Engineer: The target is a STAS domain-containing protein from Nitrospiraceae.

Target sequence: MSAHDLYSKVAITKTKGVIVVTMQPDLDEEGFDTMCKVVLELTAKTKIKAVVLDFSAVDVLNLLEFQSVKAFLASVRLLGAKTAIVSLKAGSVVYLTEVQAETEGINYFFDLDEALQRFGDREAC

Starting minibinder: SKEAIINIFNNIVDNLEEKYVDGEEASPVSKEDKKKFKKEFEALKKEFRKAILAAGGDLASVFDEYEDKLKDIKKAAREALEEALAQ

Analyst: Every structure and binding effect here is computed, not measured.

Engineer: Take I5L with F63M. The binder's Ile5, in helix 1, touches target Val93 and Thr97, while Phe63, in helix 3, rests on target Ala90 and Val93. Is the pair predicted to make binding less effective?

Analyst: Yes, less effective, so the start remains the parent sequence. Both keep their partners and Leu5 adds target Val94, but binder Ala60 leaves Ala90. Flexible methionine may fit less firmly than a ring, though either change could be responsible.

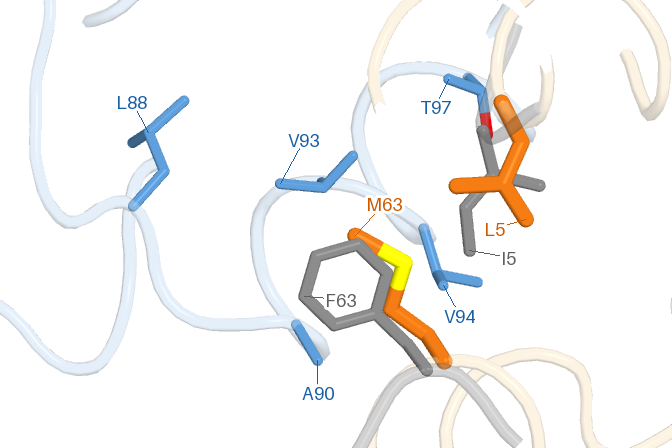
I5L and F63M near target Ala90, Val93, Val94 and Thr97, with old side chains gray, new ones orange and target residues blue. Only one of the repeated predictions is pictured each time, with dashes for its possible hydrogen bonds; the description keeps to bonds found in a majority of the models.

Engineer: Glu24, in a binder loop, forms a salt bridge with target Arg122. Assume E24Q is introduced. Is binding predicted to drop?

Analyst: No, it's predicted to stay about level, and the parent sequence stands. Gln24 makes no lasting contact, so that bridge seems dispensable.

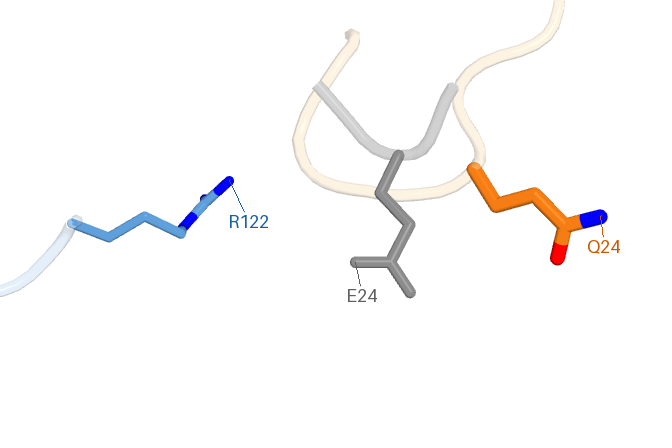
E24Q near target Arg122.

Engineer: The binder's Asn15, in helix 1, lies against target Phe109 and hydrogen-bonds to Arg118 and the Tyr108 backbone. Is predicted binding lost with N15S?

Analyst: Yes, it declines sharply, and we discard the variant. No reliable bound arrangement emerges, so the details are uncertain. Serine is probably too short to replace the amide's hydrogen bonds.

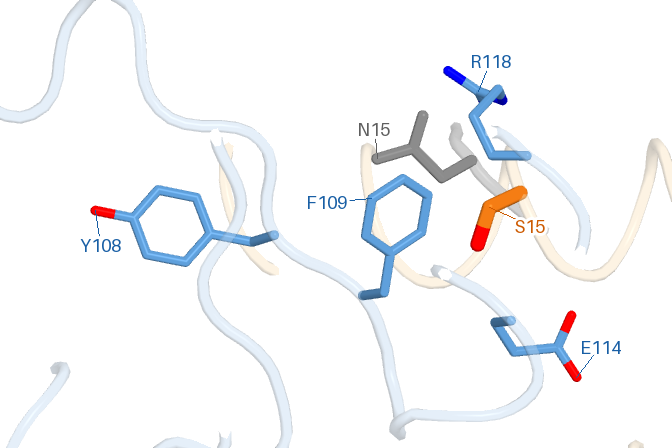
N15S near target Tyr108, Phe109 and Arg118.

Engineer: In binder helix 3, Phe63 touches target Ala90 and Val93, and Lys71 touches target Phe110. How would F63Y with K71R alter modelled engagement?

Analyst: They strengthen it, giving a new parent sequence. The partners stay the same, so contacts don't explain the gain. Tyrosine retains the ring and arginine offers a flat group suited to aromatic neighbors, but neither can take sole credit.

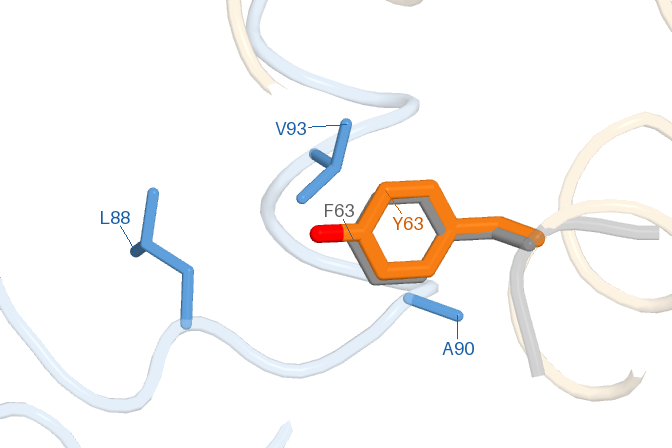
F63Y near target Leu88, Ala90 and Val93.

Engineer: The binder's Leu16, in helix 1, presses against target Glu114, and Ala60, in helix 3, against target Ala90. Do L16A and A60V render it less effective in the predictions?

Analyst: No, more effective, and both join the parent sequence. Ala16 only grazes Glu114, while Val60 moves onto target Val94. Binder Ile8 gains target Val93 and Thr103, and binder Asn11 bonds to Asn107, although binder Lys19 loses its bridge to Glu114. Less bulk beside an acid and more beside a hydrophobic patch may improve the seating.

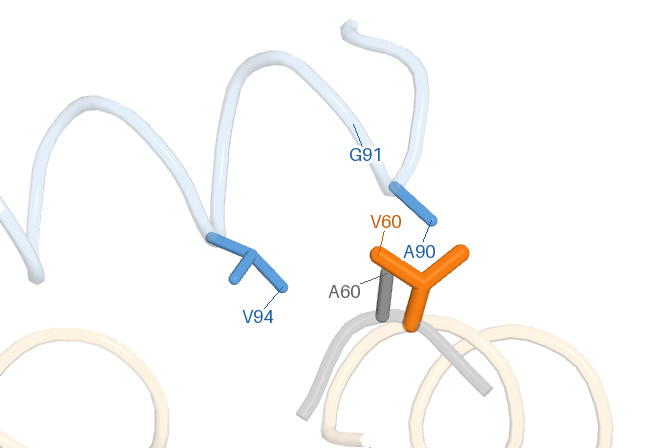
A60V near target Ala90, Gly91 and Val94.

Engineer: Binder Asn7, in helix 1, has no regular partner, and Asn15 now also bonds to target Asn107. With N7K and N15S, is binding predicted to drop?

Analyst: Yes, steeply, so neither is kept. Lys7 finds no partner, Ser15 retains only target Phe109, and binder Asn11 loses its bonds to Asn107 and Tyr108. The earlier serine result makes position 15 the likelier cause.

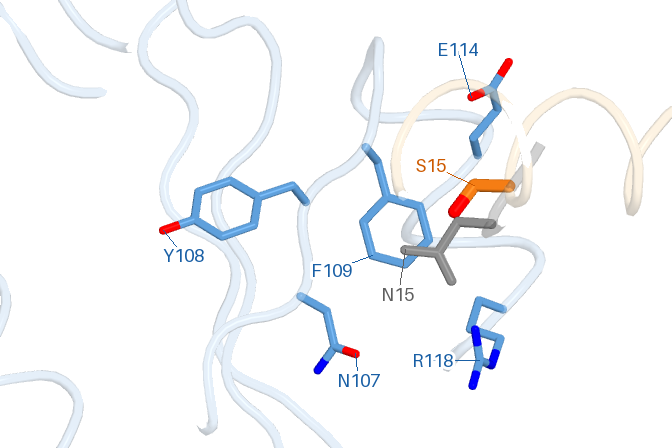
N15S near target Asn107, Tyr108, Phe109 and Arg118.

Engineer: The binder's Ile8, in helix 1, nestles against target Val93, Thr103 and Tyr108. Is computed binding lost with I8A?

Analyst: Yes, it falls heavily, so Ile8 stays. Alanine merely brushes Val93, and binder Asn11 lets go of target Asn107. A methyl group probably leaves this largely hydrophobic space underfilled.

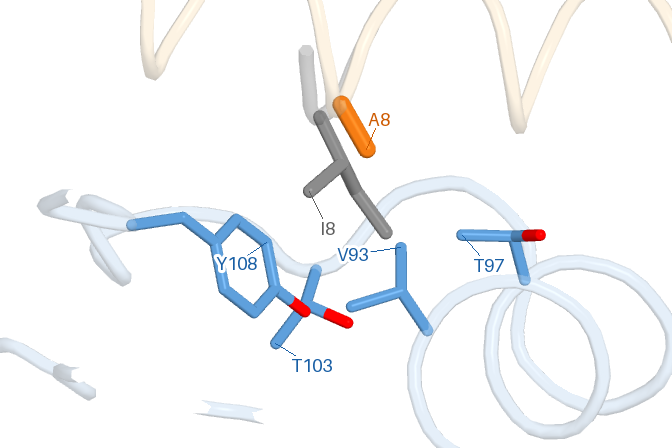
I8A near target Val93, Thr103 and Tyr108.

Engineer: Binder Ala16 skims target Glu114, and Tyr63 covers target Ala90 and Val93. How would A16L with Y63T affect predicted engagement?

Analyst: They weaken it greatly and are set aside. Leu16 reaches target Phe110 and Glu114, and the bridge from binder Lys19 returns. However, Thr63 loses Val93, and binder Asn11 and Asn15 both release Asn107. Losing the ring, restoring bulk at 16, or both may unsettle the fit.

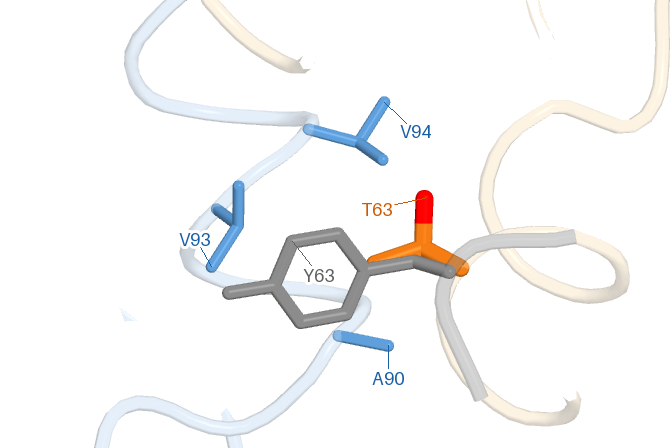
Y63T near target Ala90, Val93 and Val94.

Engineer: Binder Asn7 still lacks a steady partner. Is N7D expected to make binding less effective?

Analyst: No, about equally effective, and the parent sequence is unchanged. Asp7 also finds no partner, which may explain why its charge matters little.

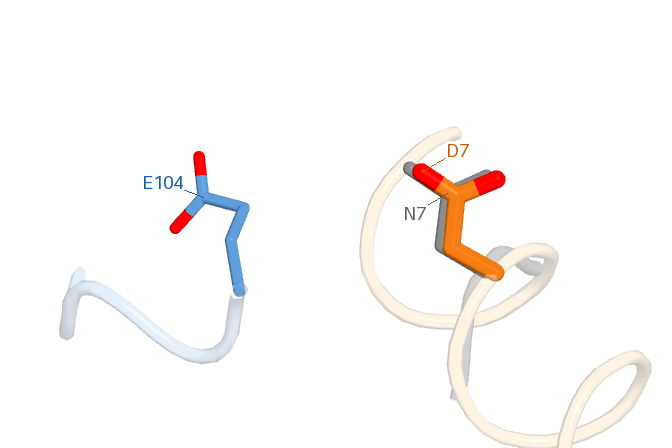
N7D near target Glu104.

Engineer: In binder helix 1, Ala16 grazes target Glu114, and Lys19 lies along Glu114 and Gln117. Assume A16H and K19E go in. Is binding predicted to drop?

Analyst: Yes, by a wide margin, so we keep neither. His16 presses on Glu114, while Glu19 retains Gln117 but puts negative charge beside that same acid. Binder Leu70 also leaves target Phe110. Repulsion is plausible, possibly compounded by histidine's bulk.

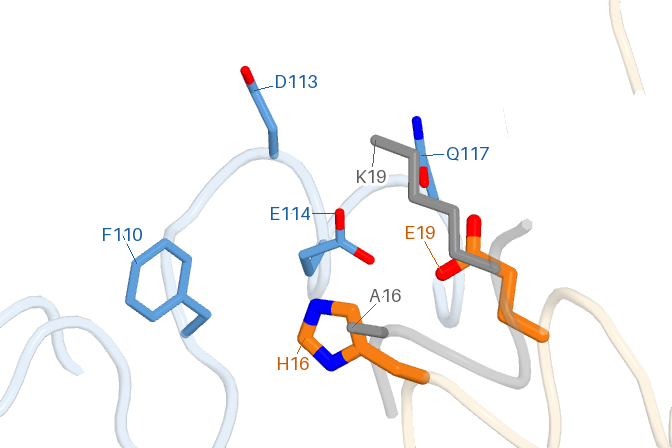
A16H and K19E near target Phe110, Asp113, Glu114 and Gln117.

Engineer: Binder Asn15 bonds to target Asn107, Tyr108 and Arg118, and Tyr63 rests on target Ala90 and Val93. Is predicted binding lost with N15F and Y63M?

Analyst: Yes, it declines severely, and the pair is dropped. The complex is too uncertain to assign contacts. Phenylalanine cannot supply the amide's hydrogen bonds, though removing the ring at 63 may also contribute.

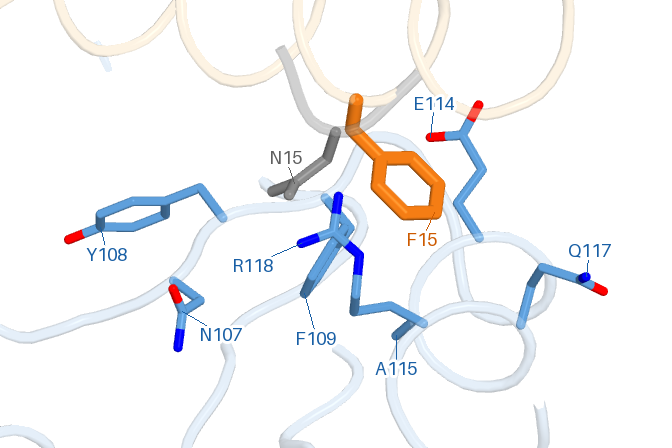
N15F near target Asn107, Tyr108, Phe109 and Arg118.

Engineer: Binder Lys19 touches target Glu114 and Gln117 without a salt bridge. What would K19R do to modelled engagement?

Analyst: It strengthens engagement and enters the parent sequence. Arg19 keeps both partners and forms salt bridges with target Asp113 and Glu114, probably because its broad charged tip can span neighboring acids. Binder Ala4 and Asn7 also gain target Thr103, and the Ile5 backbone bonds to Thr97, while binder Lys74 loses its bridge to Asp111.

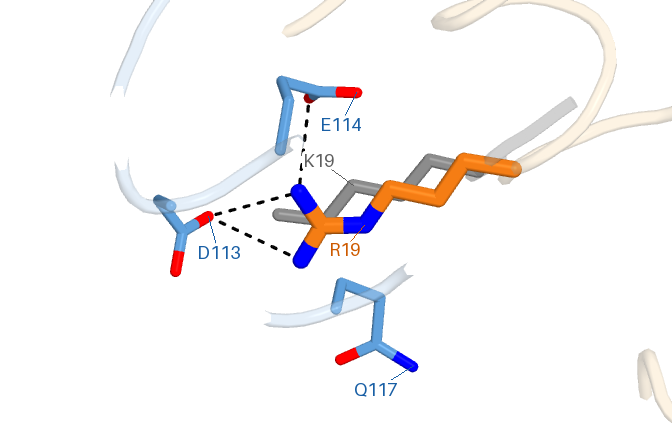
K19R near target Asp113, Glu114 and Gln117.

Engineer: Glu79, in binder helix 3, makes no lasting target contact. Does E79A reduce predicted effectiveness?

Analyst: No, it's roughly equal, and we retain Glu79. Alanine makes no contact either, and the small shifts elsewhere appear to matter little.

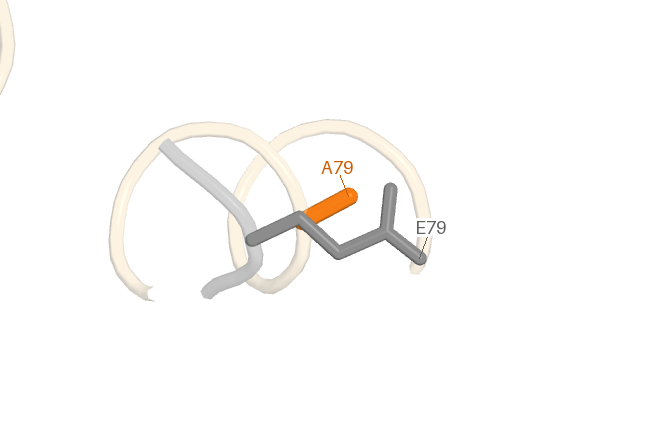
E79A, with no target residue close enough to be drawn.

Engineer: The binder's Asn15 still bonds to target Asn107, Arg118 and the Tyr108 backbone. Suppose N15D is introduced. Is binding predicted to drop?

Analyst: Yes, dramatically, so asparagine remains. Asp15 keeps Phe109 and forms a salt bridge with Arg118, but the bonds to Asn107 and Tyr108 vanish. Aspartate has nearly the same shape yet no side-chain hydrogen to donate, suggesting that this site needs a donor with the right reach.

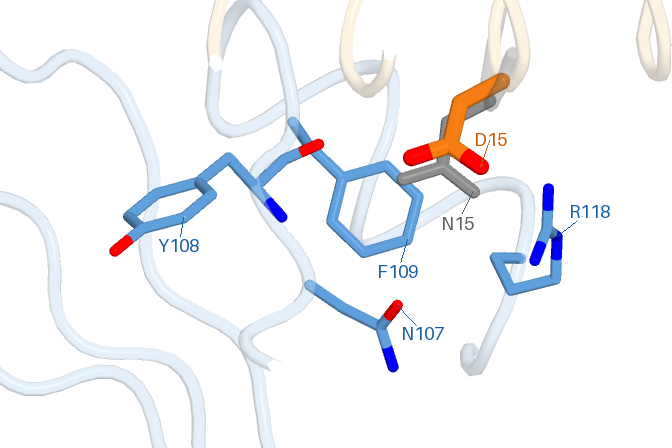
N15D near target Asn107, Tyr108, Phe109 and Arg118.

Engineer: Binder Asn7 now hydrogen-bonds to target Thr103. Lys74, in helix 3, touches target Phe110 and bridges to Glu114. Is computed binding lost with N7L and K74R?

Analyst: Yes, it declines, and neither carries forward. Arg74 adds a bridge to target Asp111, but Leu7 has no partner, and binder Ala4 and Ile5 lose Thr103 and Val93, respectively. A looser hold at the start of helix 1 may outweigh the added bridge, though the changes can't be separated.

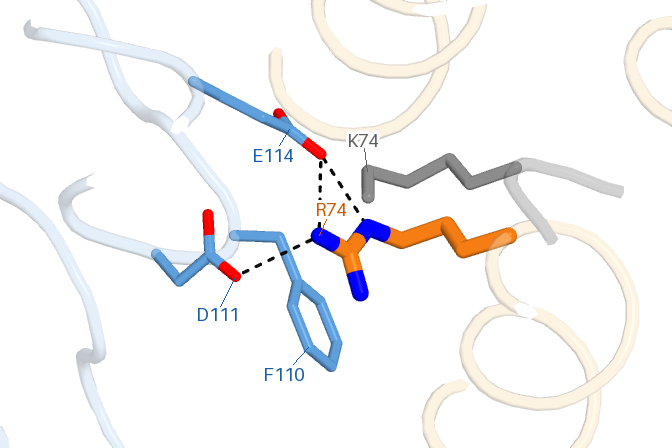
K74R near target Phe110, Asp111 and Glu114.

Engineer: Binder Asn7 bonds to target Thr103, and Ala16 just reaches target Glu114. How would N7V with A16P alter predicted engagement?

Analyst: They weaken it considerably, leaving the parent sequence in place. Val7 only brushes Thr103, Pro16 presses on Glu114, and binder Asn15 loses target Asn107. Proline lacks the backbone hydrogen a helix uses and may distort it next to Asn15, although the lost bond at 7 could count too.

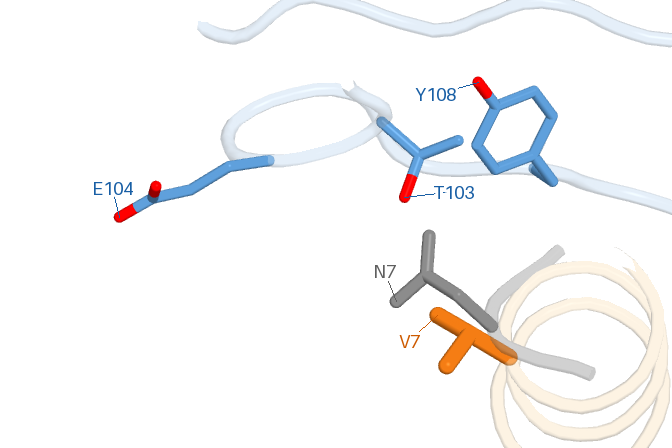
N7V near target Thr103, Glu104 and Tyr108.

Engineer: Ser1, at the binder's tip, lightly touches target Thr97 and Gln100, while Tyr63 rests on target Ala90 and Val93. Are S1Y and Y63F predicted to make binding less effective?

Analyst: Yes, less effective, so both are left out. The contacts are essentially unchanged and offer no explanation. A preference for tyrosine at 63 would fit the earlier gain, but that position never changes alone.

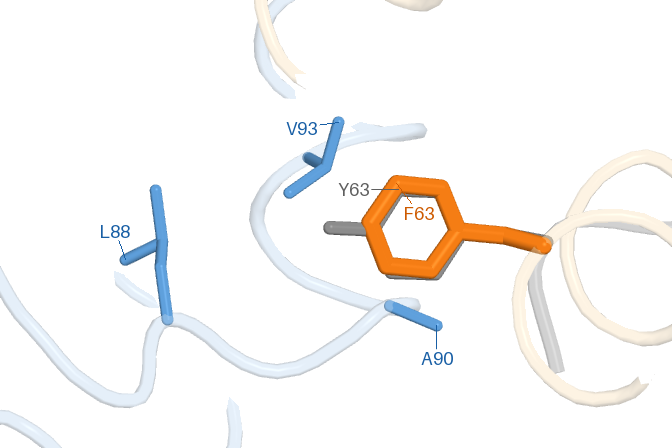
Y63F near target Leu88, Ala90 and Val93.

Engineer: Which design comes out best overall?

Analyst: The one carrying L16A, K19R, A60V, F63Y and K71R. It has a confidently modelled interface and is predicted to bind far better than the start.

Final sequence: SKEAIINIFNNIVDNAEERYVDGEEASPVSKEDKKKFKKEFEALKKEFRKAILAAGGDLVSVYDEYEDKLRDIKKAAREALEEALAQ

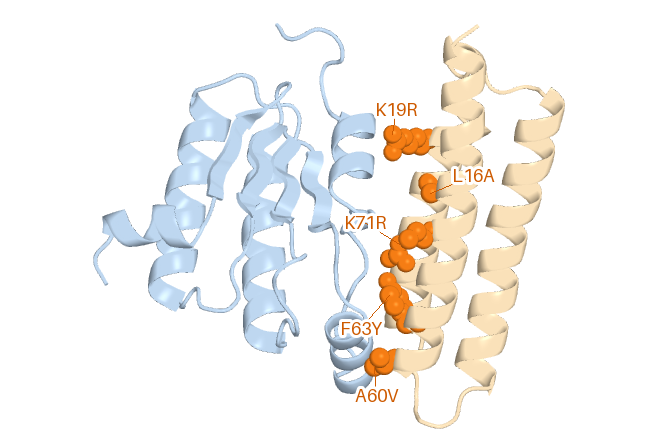
The final complex, with the target pale blue, the binder pale orange and side chains that differ from the start as orange spheres.

Engineer: What does this target want from a binder?

Analyst: The predictions favor a helix laid along target Asn107 to Phe110, with binder Asn15 supplying hydrogen bonds and Ile8 filling the space by Val93, Thr103 and Tyr108. Changing either alone is very costly. They also favor arginine at binder position 19, facing target Asp113 and Glu114.

Paired changes give more tentative support to a small alanine at binder position 16, valine at 60 against target Val94, tyrosine at 63 over Ala90 and Val93, and arginine at 71 beside Phe110. Binder Ile12, Glu67, Leu70 and Lys74 also surround Phe110 in the modelled complex.

The predictions argue against replacing binder Asn15, even with aspartate, or trimming Ile8. Less conclusively, they disfavor an acid at 19, bulk or proline at 16, and losing the ring at 63. Charges at 24 and 79 appear to matter little, and an added salt bridge is not expected to help if it costs the hydrogen bonds around Asn15.